The target is a bacterial KTSC domain-containing protein, or possibly one domain of it.

Target sequence: MSAKEDKFKEIFFTIKEELPSASLEIEADNVSITINSNNPDPTKISMEVTDHVYRVIYWDGYAINEYYDYQNFNKALKKFRKFSEKALINIKKFGIK

Starting antibody Fv, numbered sequentially along each chain: VH: DVQLVESGGGLVQPGGSLRLSCTVSGIDLKYSLMTWVRQAPGKGLEYIGYIDFDGNTDYADSVKGRFTISKDTSKNTVYLQMNSLRAEDTAVYYCARLDYLLKLLKLWGQGTLVTVSS VL: DIQMTQSPSTLSASVGDRVTITCQSSQNFGEYNFLSWYQQKPGKAPKLLIYWADRLESGVPSRFSGSGSGTEFTLTISSLQPDDFATYYCAGYFDSYTVTFGQGTKLEIK

This is the structural model for those sequences.
Amino acid sequence: MSAKEDKFKEIFFTIKEELPSASLEIEADNVSITINSNNPDPTKISMEVTDHVYRVIYWDGYAINEYYDYQNFNKALKKFRKFSEKALINIKKFGIK
Amino acid sequence: DVQLVESGGGLVQPGGSLRLSCTVSGIDLKYSLMTWVRQAPGKGLEYIGYIDFDGNTDYADSVKGRFTISKDTSKNTVYLQMNSLRAEDTAVYYCARLDYLLKLLKLWGQGTLVTVSS
Amino acid sequence: DIQMTQSPSTLSASVGDRVTITCQSSQNFGEYNFLSWYQQKPGKAPKLLIYWADRLESGVPSRFSGSGSGTEFTLTISSLQPDDFATYYCAGYFDSYTVTFGQGTKLEIK
Repeated sequence: MSAKEDKFKEIFFTIKEELPSASLEIEADNVSITINSNNPDPTKISMEVTDHVYRVIYWDGYAINEYYDYQNFNKALKKFRKFSEKALINIKKFGIK
Repeated sequence: DVQLVESGGGLVQPGGSLRLSCTVSGIDLKYSLMTWVRQAPGKGLEYIGYIDFDGNTDYADSVKGRFTISKDTSKNTVYLQMNSLRAEDTAVYYCARLDYLLKLLKLWGQGTLVTVSS
Repeated sequence: DIQMTQSPSTLSASVGDRVTITCQSSQNFGEYNFLSWYQQKPGKAPKLLIYWADRLESGVPSRFSGSGSGTEFTLTISSLQPDDFATYYCAGYFDSYTVTFGQGTKLEIK
């Protein structure tokens, strides 16, 4: 039933181990991981789903807002993992923004 | 809080088989990528293989076809089945957890010794 | 196949010495340099010292440092202490979950 949710949980728990302030929200058409901080618009990785299109979004909490669209979930998930890696690296290098 | 504990090592004859276990506590194996690494006496670290979240595996050429990694998430345990053992398989065997986003091995077990000898 | 070559294989040094160990990769790491350094003492599991070539792991003494990029990397101990006599390994990740280890450098007391 929740095979897709389990994949987001595996990513979330890896992030949570390094960044305890991280939170996961799973909704019908949207999944997001937020790195909570004093920033009112904190770092966020998300996937939005509309009519078989998976939009993967990275907000760096400061200036960069990137997205890519996919029709294939596994390709979208791979990009979600890459954005999660990028977010974690940026935060460990430069601190939470 | 997080521990990896290997067990099942011992003395085995050439051509024999042995199954190692790596029991994980403090984290859920369902969401972990686990790696086996061995070290022959007086030698360096050698990658053996991994098992990912979906049960997909990879193996070093030196053990491919003889070793099998599996897991039982209900027991929070990873296994290394070693068949057709040779003297050169004598080593301390470690399990370790890969942080696959940061690409590093921070969490290691204490190791278990396998001796392949007549 | 990817190979990681450390030099020297064995190094003799005294307390207080500055030591440098090198690691050369047959393949370029690219942007993130997923190269780590581990310390191992007899009968113990490896311990992470440095990750991403130059980042010090929490709790590791500041006398340890790493540098390098691409294919060539160094581990430096600025003033050797008695606790530092051990074997050191570089390790790298490239495009998979497969780790590649250097052959190790044994640091011995002179």

Every structure and every statement about binding here comes from computation, with no measurement behind it.

In round 1, the starting design is the template, and heavy-chain Leu102 in CDR-H3 rests against the target's Glu18, Leu88 and Lys92. What does the swap L102A do?

Prediction: The modelled interaction gets weaker, and the template is unchanged. No reliable bound arrangement emerges, so there are no new contacts to inspect. Alanine probably leaves a gap that the rest of this design cannot make up for.

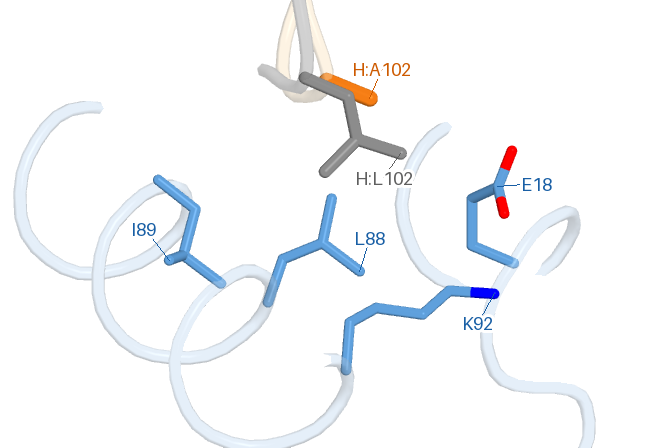
Heavy-chain L102A beside target Glu18, Leu88, Ile89 and Lys92, with the old side chain gray, the new one orange and target residues blue. These views use one predicted model apiece and draw its polar contacts as dashes; some don't hold up in repeat predictions, and the text doesn't count them.

For round 2, consider light-chain Arg55 in CDR-L2, which lies against the target's Lys93. How does R55Y fare?

Prediction: The swap is computed to be favorable and enters the template. Tyr55 packs against target Lys92 and Lys93 and hydrogen-bonds to the Lys92 backbone, although heavy-chain Leu102 and light-chain Tyr51 lose their packing with that lysine. A neutral ring likely suits the lysines' hydrocarbon stems better than another positive side chain does.

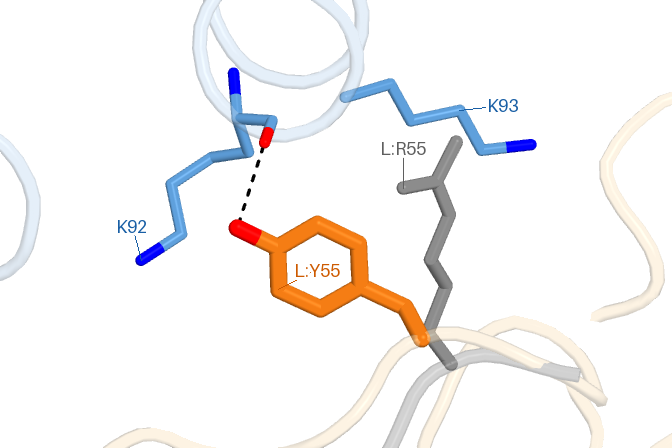
Light-chain R55Y with target Lys92 and Lys93.

Heavy-chain Asp99 in CDR-H3 sits close to the target's Glu17 and Glu18, which share its negative charge. What follows from D99N in round 3?

Prediction: The modelled interaction gets stronger, so Asn99 is carried forward. It only grazes target Thr14, Glu17, Glu18 and Leu88. Elsewhere, heavy-chain Tyr100 loses contact with target Ile11, and light-chain Tyr55 loses its backbone hydrogen bond. The gain plausibly comes from relieving repulsion while keeping a small, polar side chain.

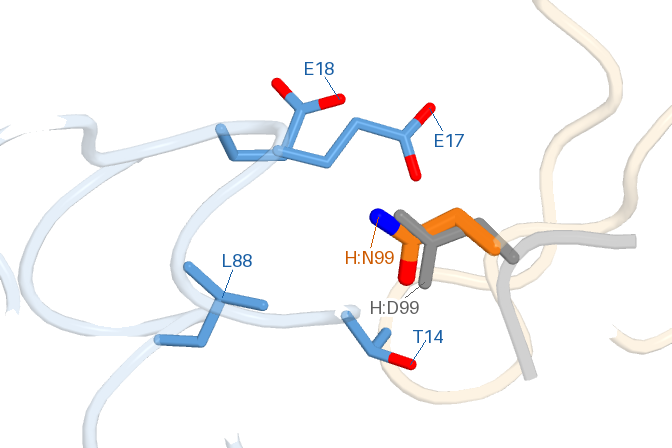
Heavy-chain D99N with target Thr14, Glu17, Glu18 and Leu88.

Round 4 turns to CDR-H1, where heavy-chain Tyr31 hydrogen-bonds to the target's Asp6 and packs against Asp6, Lys9, Glu10 and Phe13. Does Y31W make a difference?

Prediction: The modelled interaction is about the same, and the template keeps tyrosine. Tryptophan covers the same residues without the hydrogen bond, suggesting that aromatic packing matters more here than the hydroxyl.

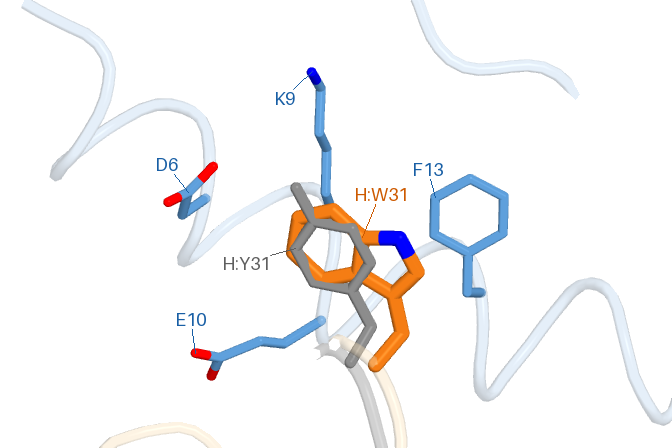
Heavy-chain Y31W with target Asp6, Lys9, Glu10 and Phe13.

Round 5 combines heavy-chain F53K, L102N and K106H. In CDR-H2, Phe53 touches the target's Glu10. In CDR-H3, Leu102 touches target Glu18, Leu88 and Lys92, while Lys106 forms a salt bridge with Glu18 and lies near Lys92. What is their joint effect?

Prediction: The combination is computed to be strongly unfavorable and is discarded. The complex has no dependable geometry. Giving up hydrophobic packing and a salt bridge together may be too costly, but the blame cannot be assigned to one swap.

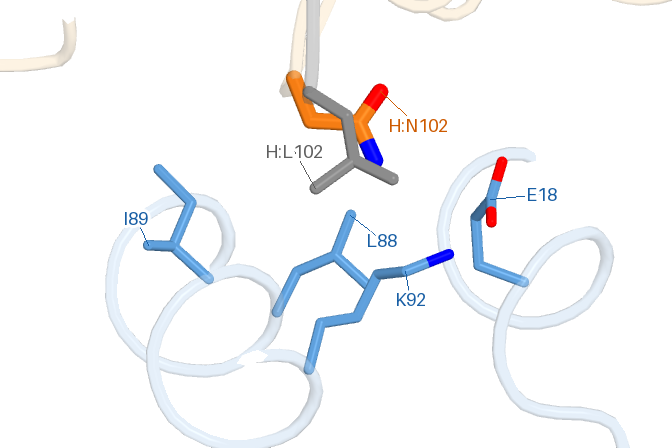
Heavy-chain L102N, one of this round's swaps, with target Glu18, Leu88, Ile89 and Lys92.

In the template, light-chain Tyr55 leans on the target's Lys93. What happens when round 6 enlarges its ring with Y55W?

Prediction: The modelled interaction weakens, and tyrosine stays. Tryptophan packs against both Lys92 and Lys93 of the target, so the contacts do not explain the decline. Its bulkier shape may fit less comfortably.

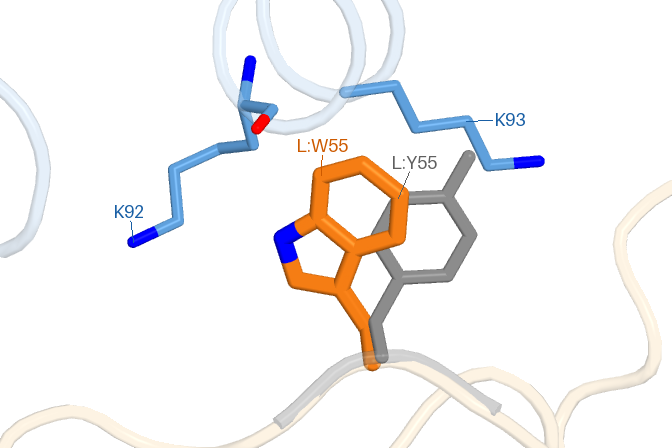
Light-chain Y55W with target Lys92 and Lys93.

Round 7 takes heavy-chain L102N alone, replacing the leucine that meets the target's Glu18, Leu88 and Lys92. How does it compare with the template?

Prediction: This swap is computed to be unfavorable and is dropped. Asn102 retains only the Leu88 contact. Neighbors adjust, with heavy-chain Asn99 bonding to the target's Thr14 backbone and heavy-chain Tyr100 leaving target Arg81. In this setting, a shorter, polar side chain seems a poor substitute for leucine's packing.

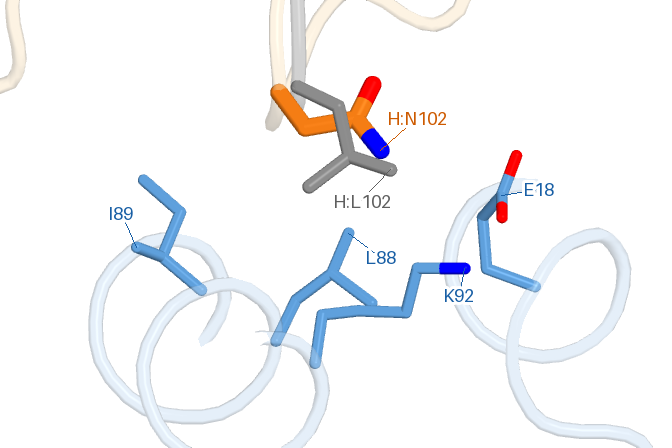
Heavy-chain L102N with target Glu18, Leu88, Ile89 and Lys92.

Heavy-chain Asn99 makes only glancing contact with the target's Thr14, Glu17, Glu18 and Leu88. What does methionine bring in round 8, through N99M?

Prediction: A weaker modelled interaction results, so Asn99 remains. Methionine merely brushes the target's glutamates, and the salt bridge from heavy-chain Lys106 to Glu18 disappears. Being uncharged is apparently not enough here, as a longer, nonpolar side chain may disturb this acidic patch.

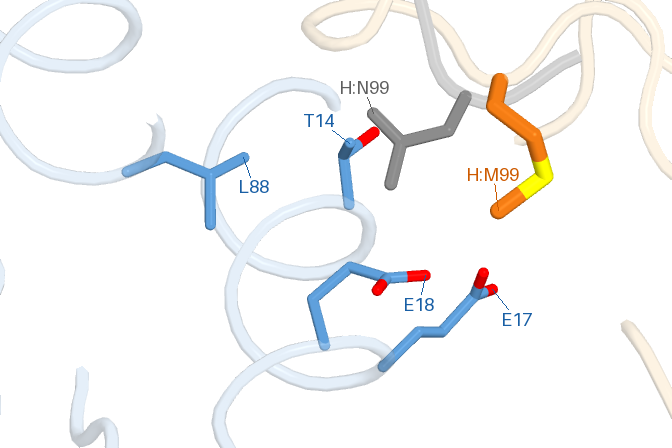
Heavy-chain N99M with target Thr14, Glu17, Glu18 and Leu88.

In round 9, F53Y adds a hydroxyl to heavy-chain Phe53, whose ring lies against the target's Glu10. Which way does the interaction move?

Prediction: It gets weaker in the model, and the template keeps phenylalanine. Tyr53 still packs against Glu10, but its hydroxyl gains no hydrogen bond to the target. Heavy-chain Tyr100 also loses contact with target Arg81, though the contacts offer no clear cause.

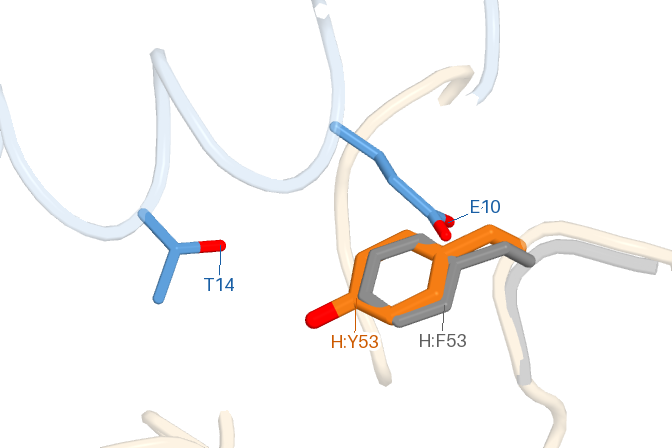
Heavy-chain F53Y with target Glu10 and Thr14.

Heavy-chain Tyr100 in CDR-H3 packs against the target's Thr14 and Arg81. What comes of Y100R in round 10?

Prediction: The modelled interaction gets much weaker, and the swap is set aside. Arg100 forms a salt bridge with target Glu10, but it gives up Thr14 and brings its positive charge close to Arg81. Lost ring packing and added repulsion probably outweigh the new charge pair.

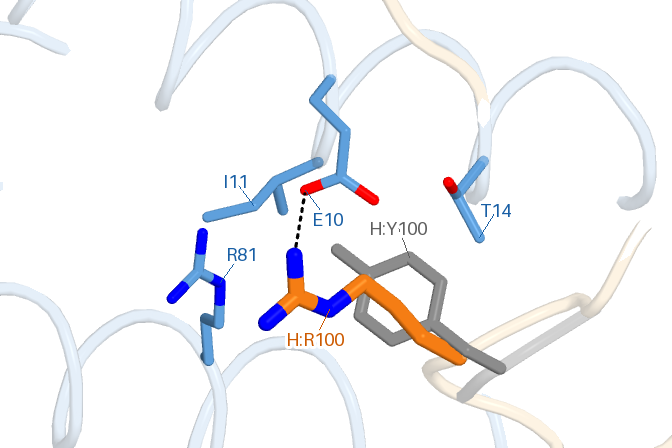
Heavy-chain Y100R with target Glu10, Ile11, Thr14 and Arg81.

Next door, heavy-chain Leu101 nestles among the target's Thr14, Glu85 and Leu88. How is L101Y received in round 11?

Prediction: It is computed to be highly unfavorable, leaving Leu101 in place. Tyrosine additionally reaches target Ile11, Ile15 and Ser84 and hydrogen-bonds to the Arg81 backbone. However, heavy-chain Tyr100 loses Arg81, and heavy-chain Lys103 loses its salt bridge to target Glu85. The ring may be too large for this space between helices, unsettling the loop even as it touches more of the target.

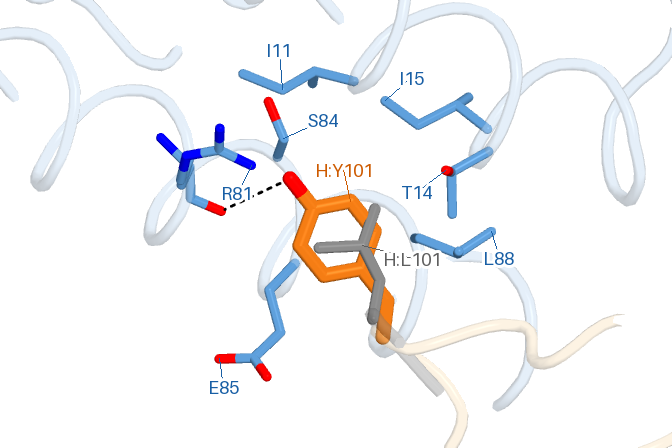
Heavy-chain L101Y with target Ile11, Thr14, Ile15, Arg81, Ser84, Glu85 and Leu88.

Round 12 concerns light-chain Phe34 in CDR-L1, which rests on the target's Ile89. What is the effect of F34Y?

Prediction: The modelled interaction barely changes, and the template stands. Tyr34 gains a hydrogen bond to target Glu85 but loses the Ile89 packing, which looks like an even trade.

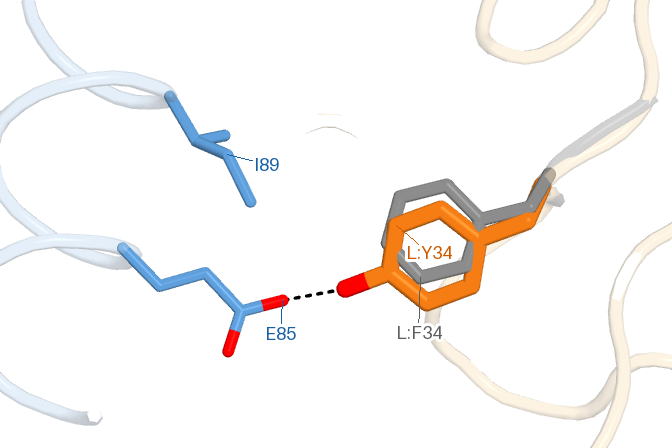
Light-chain F34Y with target Glu85 and Ile89.

Round 13 joins heavy-chain R97H and L102A with light-chain F34Y. Arg97 in CDR-H3 has a salt bridge to the target's Glu17, Leu102 touches target Glu18, Leu88 and Lys92, and Phe34 touches target Ile89. How do these swaps perform together?

Prediction: The modelled interaction gets stronger, and all three enter the template. His97 packs against Glu17 and hydrogen-bonds to it, while Ala102 only skims Leu88. Tyr34 bonds to target Glu85 and packs against both Glu85 and Ile89. Heavy-chain Asn99 gains hydrogen bonds to target Glu17 and the Thr14 backbone, and heavy-chain Tyr100 gains one to target Glu10.

Smaller side chains may let CDR-H3 settle into a better polar network. No single swap can take the credit: R97H is not tested alone, F34Y alone is neutral, and L102A alone is computed to be unfavorable in the starting design.

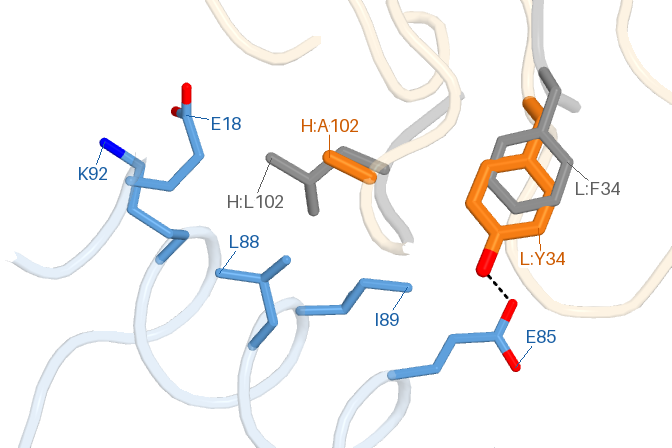
Heavy-chain L102A and light-chain F34Y with target Glu18, Glu85, Leu88, Ile89 and Lys92.

Light-chain Thr98 in CDR-L3 has no consistent contact with the target. Does T98A, in round 14, matter?

Prediction: The swap is computed to be roughly neutral and is not kept. Alanine makes no lasting contact either, which probably explains the result. Heavy-chain Tyr100 loses its packing against target Arg81 at no evident cost.

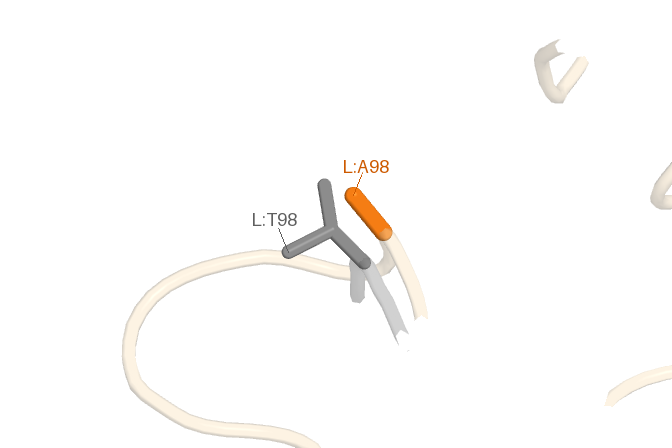
Light-chain T98A, with no target residue close enough to draw.

Round 15 brings heavy-chain N99Y and Y100F together with light-chain Y32R. Asn99 bonds to the target's Glu17 and Thr14 backbone. Tyr100 bonds to target Glu10 and packs against Glu10, Thr14 and Arg81, while Tyr32 in CDR-L1 covers target Glu85 and Ile89. What results?

Prediction: The modelled interaction becomes far weaker, and the template is retained. No trustworthy placement on the target is found. Crowding at heavy-chain position 99, the missing hydroxyl at 100 and the loss of the light-chain ring could each contribute, and this round cannot separate them.

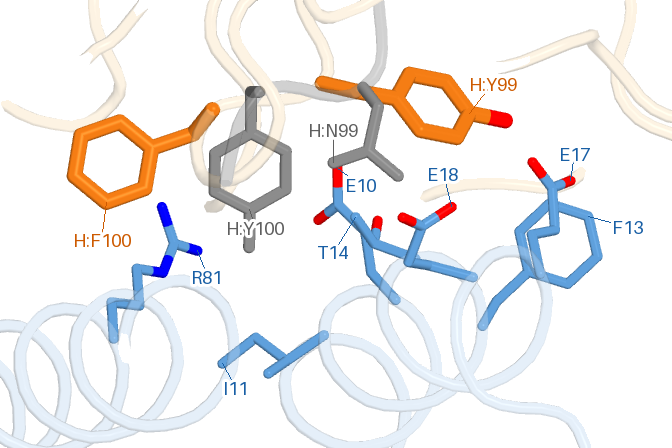
Heavy-chain Y100F and N99Y with target Glu10, Ile11, Phe13, Thr14, Glu17, Glu18 and Arg81.

Heavy-chain Asn56 in CDR-H2 makes no persistent contact with the target. What does the negative charge of N56D do in round 16?

Prediction: The modelled interaction holds about level, so the template keeps Asn56. Aspartate does not engage the target either, and its charge is probably too distant to matter.

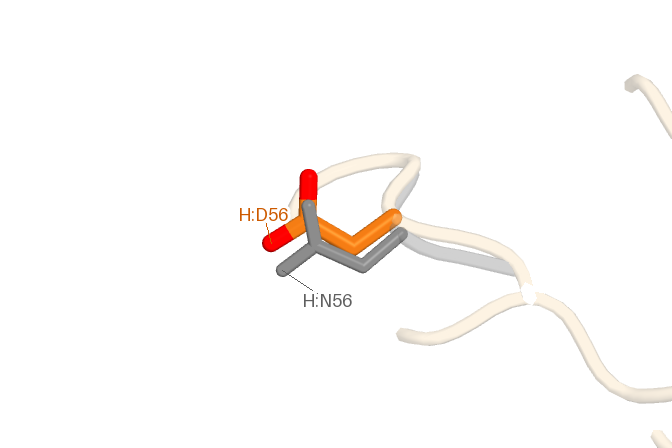
Heavy-chain N56D, with no target residue near enough to be shown.

Round 17 combines heavy-chain Y100N with light-chain Y34K and Y55W. Tyr100 engages the target's Glu10, Thr14 and Arg81, Tyr34 its Glu85 and Ile89, and Tyr55 its Lys92 and Lys93, each mixing packing with a hydrogen bond. How does this set fare?

Prediction: It is computed to be very unfavorable and is not adopted. Asn100 hardly reaches the old partners, Lys34 forms a salt bridge with Glu85 but loses its packing, and Trp55 packs without the hydrogen bond. Light-chain Tyr51 also loses a hydrogen bond to target Glu18. The salt bridge seems unable to repay these losses, though each swap's share is unknown.

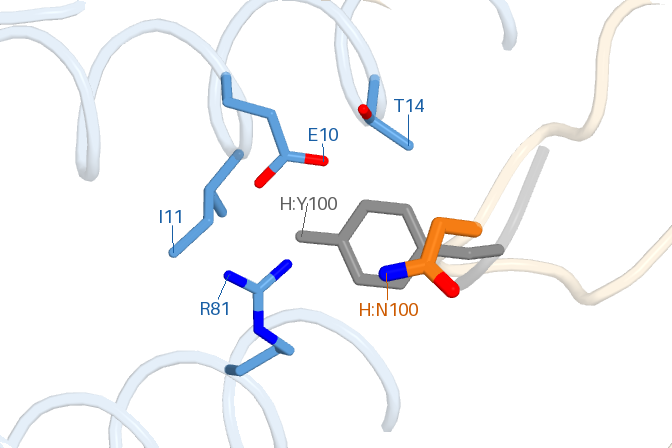
Heavy-chain Y100N with target Glu10, Ile11, Thr14 and Arg81.

The best design overall is the template from round 13, carrying heavy-chain R97H, D99N and L102A and light-chain F34Y and R55Y. Its interface is confidently predicted, and its modelled interaction is much stronger than the starting design's.

Final sequence: VH: DVQLVESGGGLVQPGGSLRLSCTVSGIDLKYSLMTWVRQAPGKGLEYIGYIDFDGNTDYADSVKGRFTISKDTSKNTVYLQMNSLRAEDTAVYYCAHLNYLAKLLKLWGQGTLVTVSS VL: DIQMTQSPSTLSASVGDRVTITCQSSQNFGEYNYLSWYQQKPGKAPKLLIYWADYLESGVPSRFSGSGSGTEFTLTISSLQPDDFATYYCAGYFDSYTVTFGQGTKLEIK

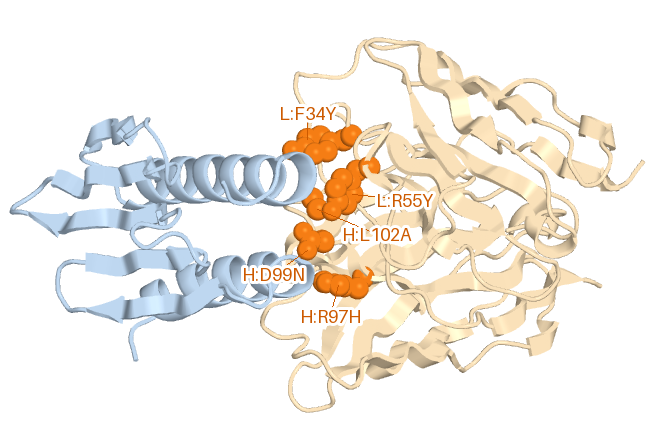
The whole final complex, with the target pale blue, the binder pale orange and side chains that differ from the start shown as orange spheres.

On this helical surface, the predictions favor a CDR-H3 with tyrosine at heavy-chain 100, against target Glu10, Thr14 and Arg81, and leucine at 101, among target Thr14, Ile15, Ser84 and Glu85. Beside the target's Glu17 and Glu18, they favor small, neutral, polar Asn99, accompanied in the best design by heavy-chain His97 and a salt bridge from Lys106. Heavy-chain position 102 depends on context: alanine is favored only alongside the other round 13 swaps.

Around that core, the favored design uses aromatic rings. Heavy-chain position 31 accepts tyrosine or tryptophan, while 53 prefers phenylalanine to tyrosine, with heavy-chain Lys30 and Asp54 pairing with target Asp6 and Lys7 nearby. Light-chain Tyr32, Tyr34, Trp52 and Tyr55 cover the target's Glu85, Ile89, Lys92 and Lys93, and tyrosine is preferred to arginine or tryptophan at 55.

The predictions argue against like charges near the target's acidic or basic patches, extra bulk at heavy-chain 99 or 101, and trading a well-seated ring for a salt bridge.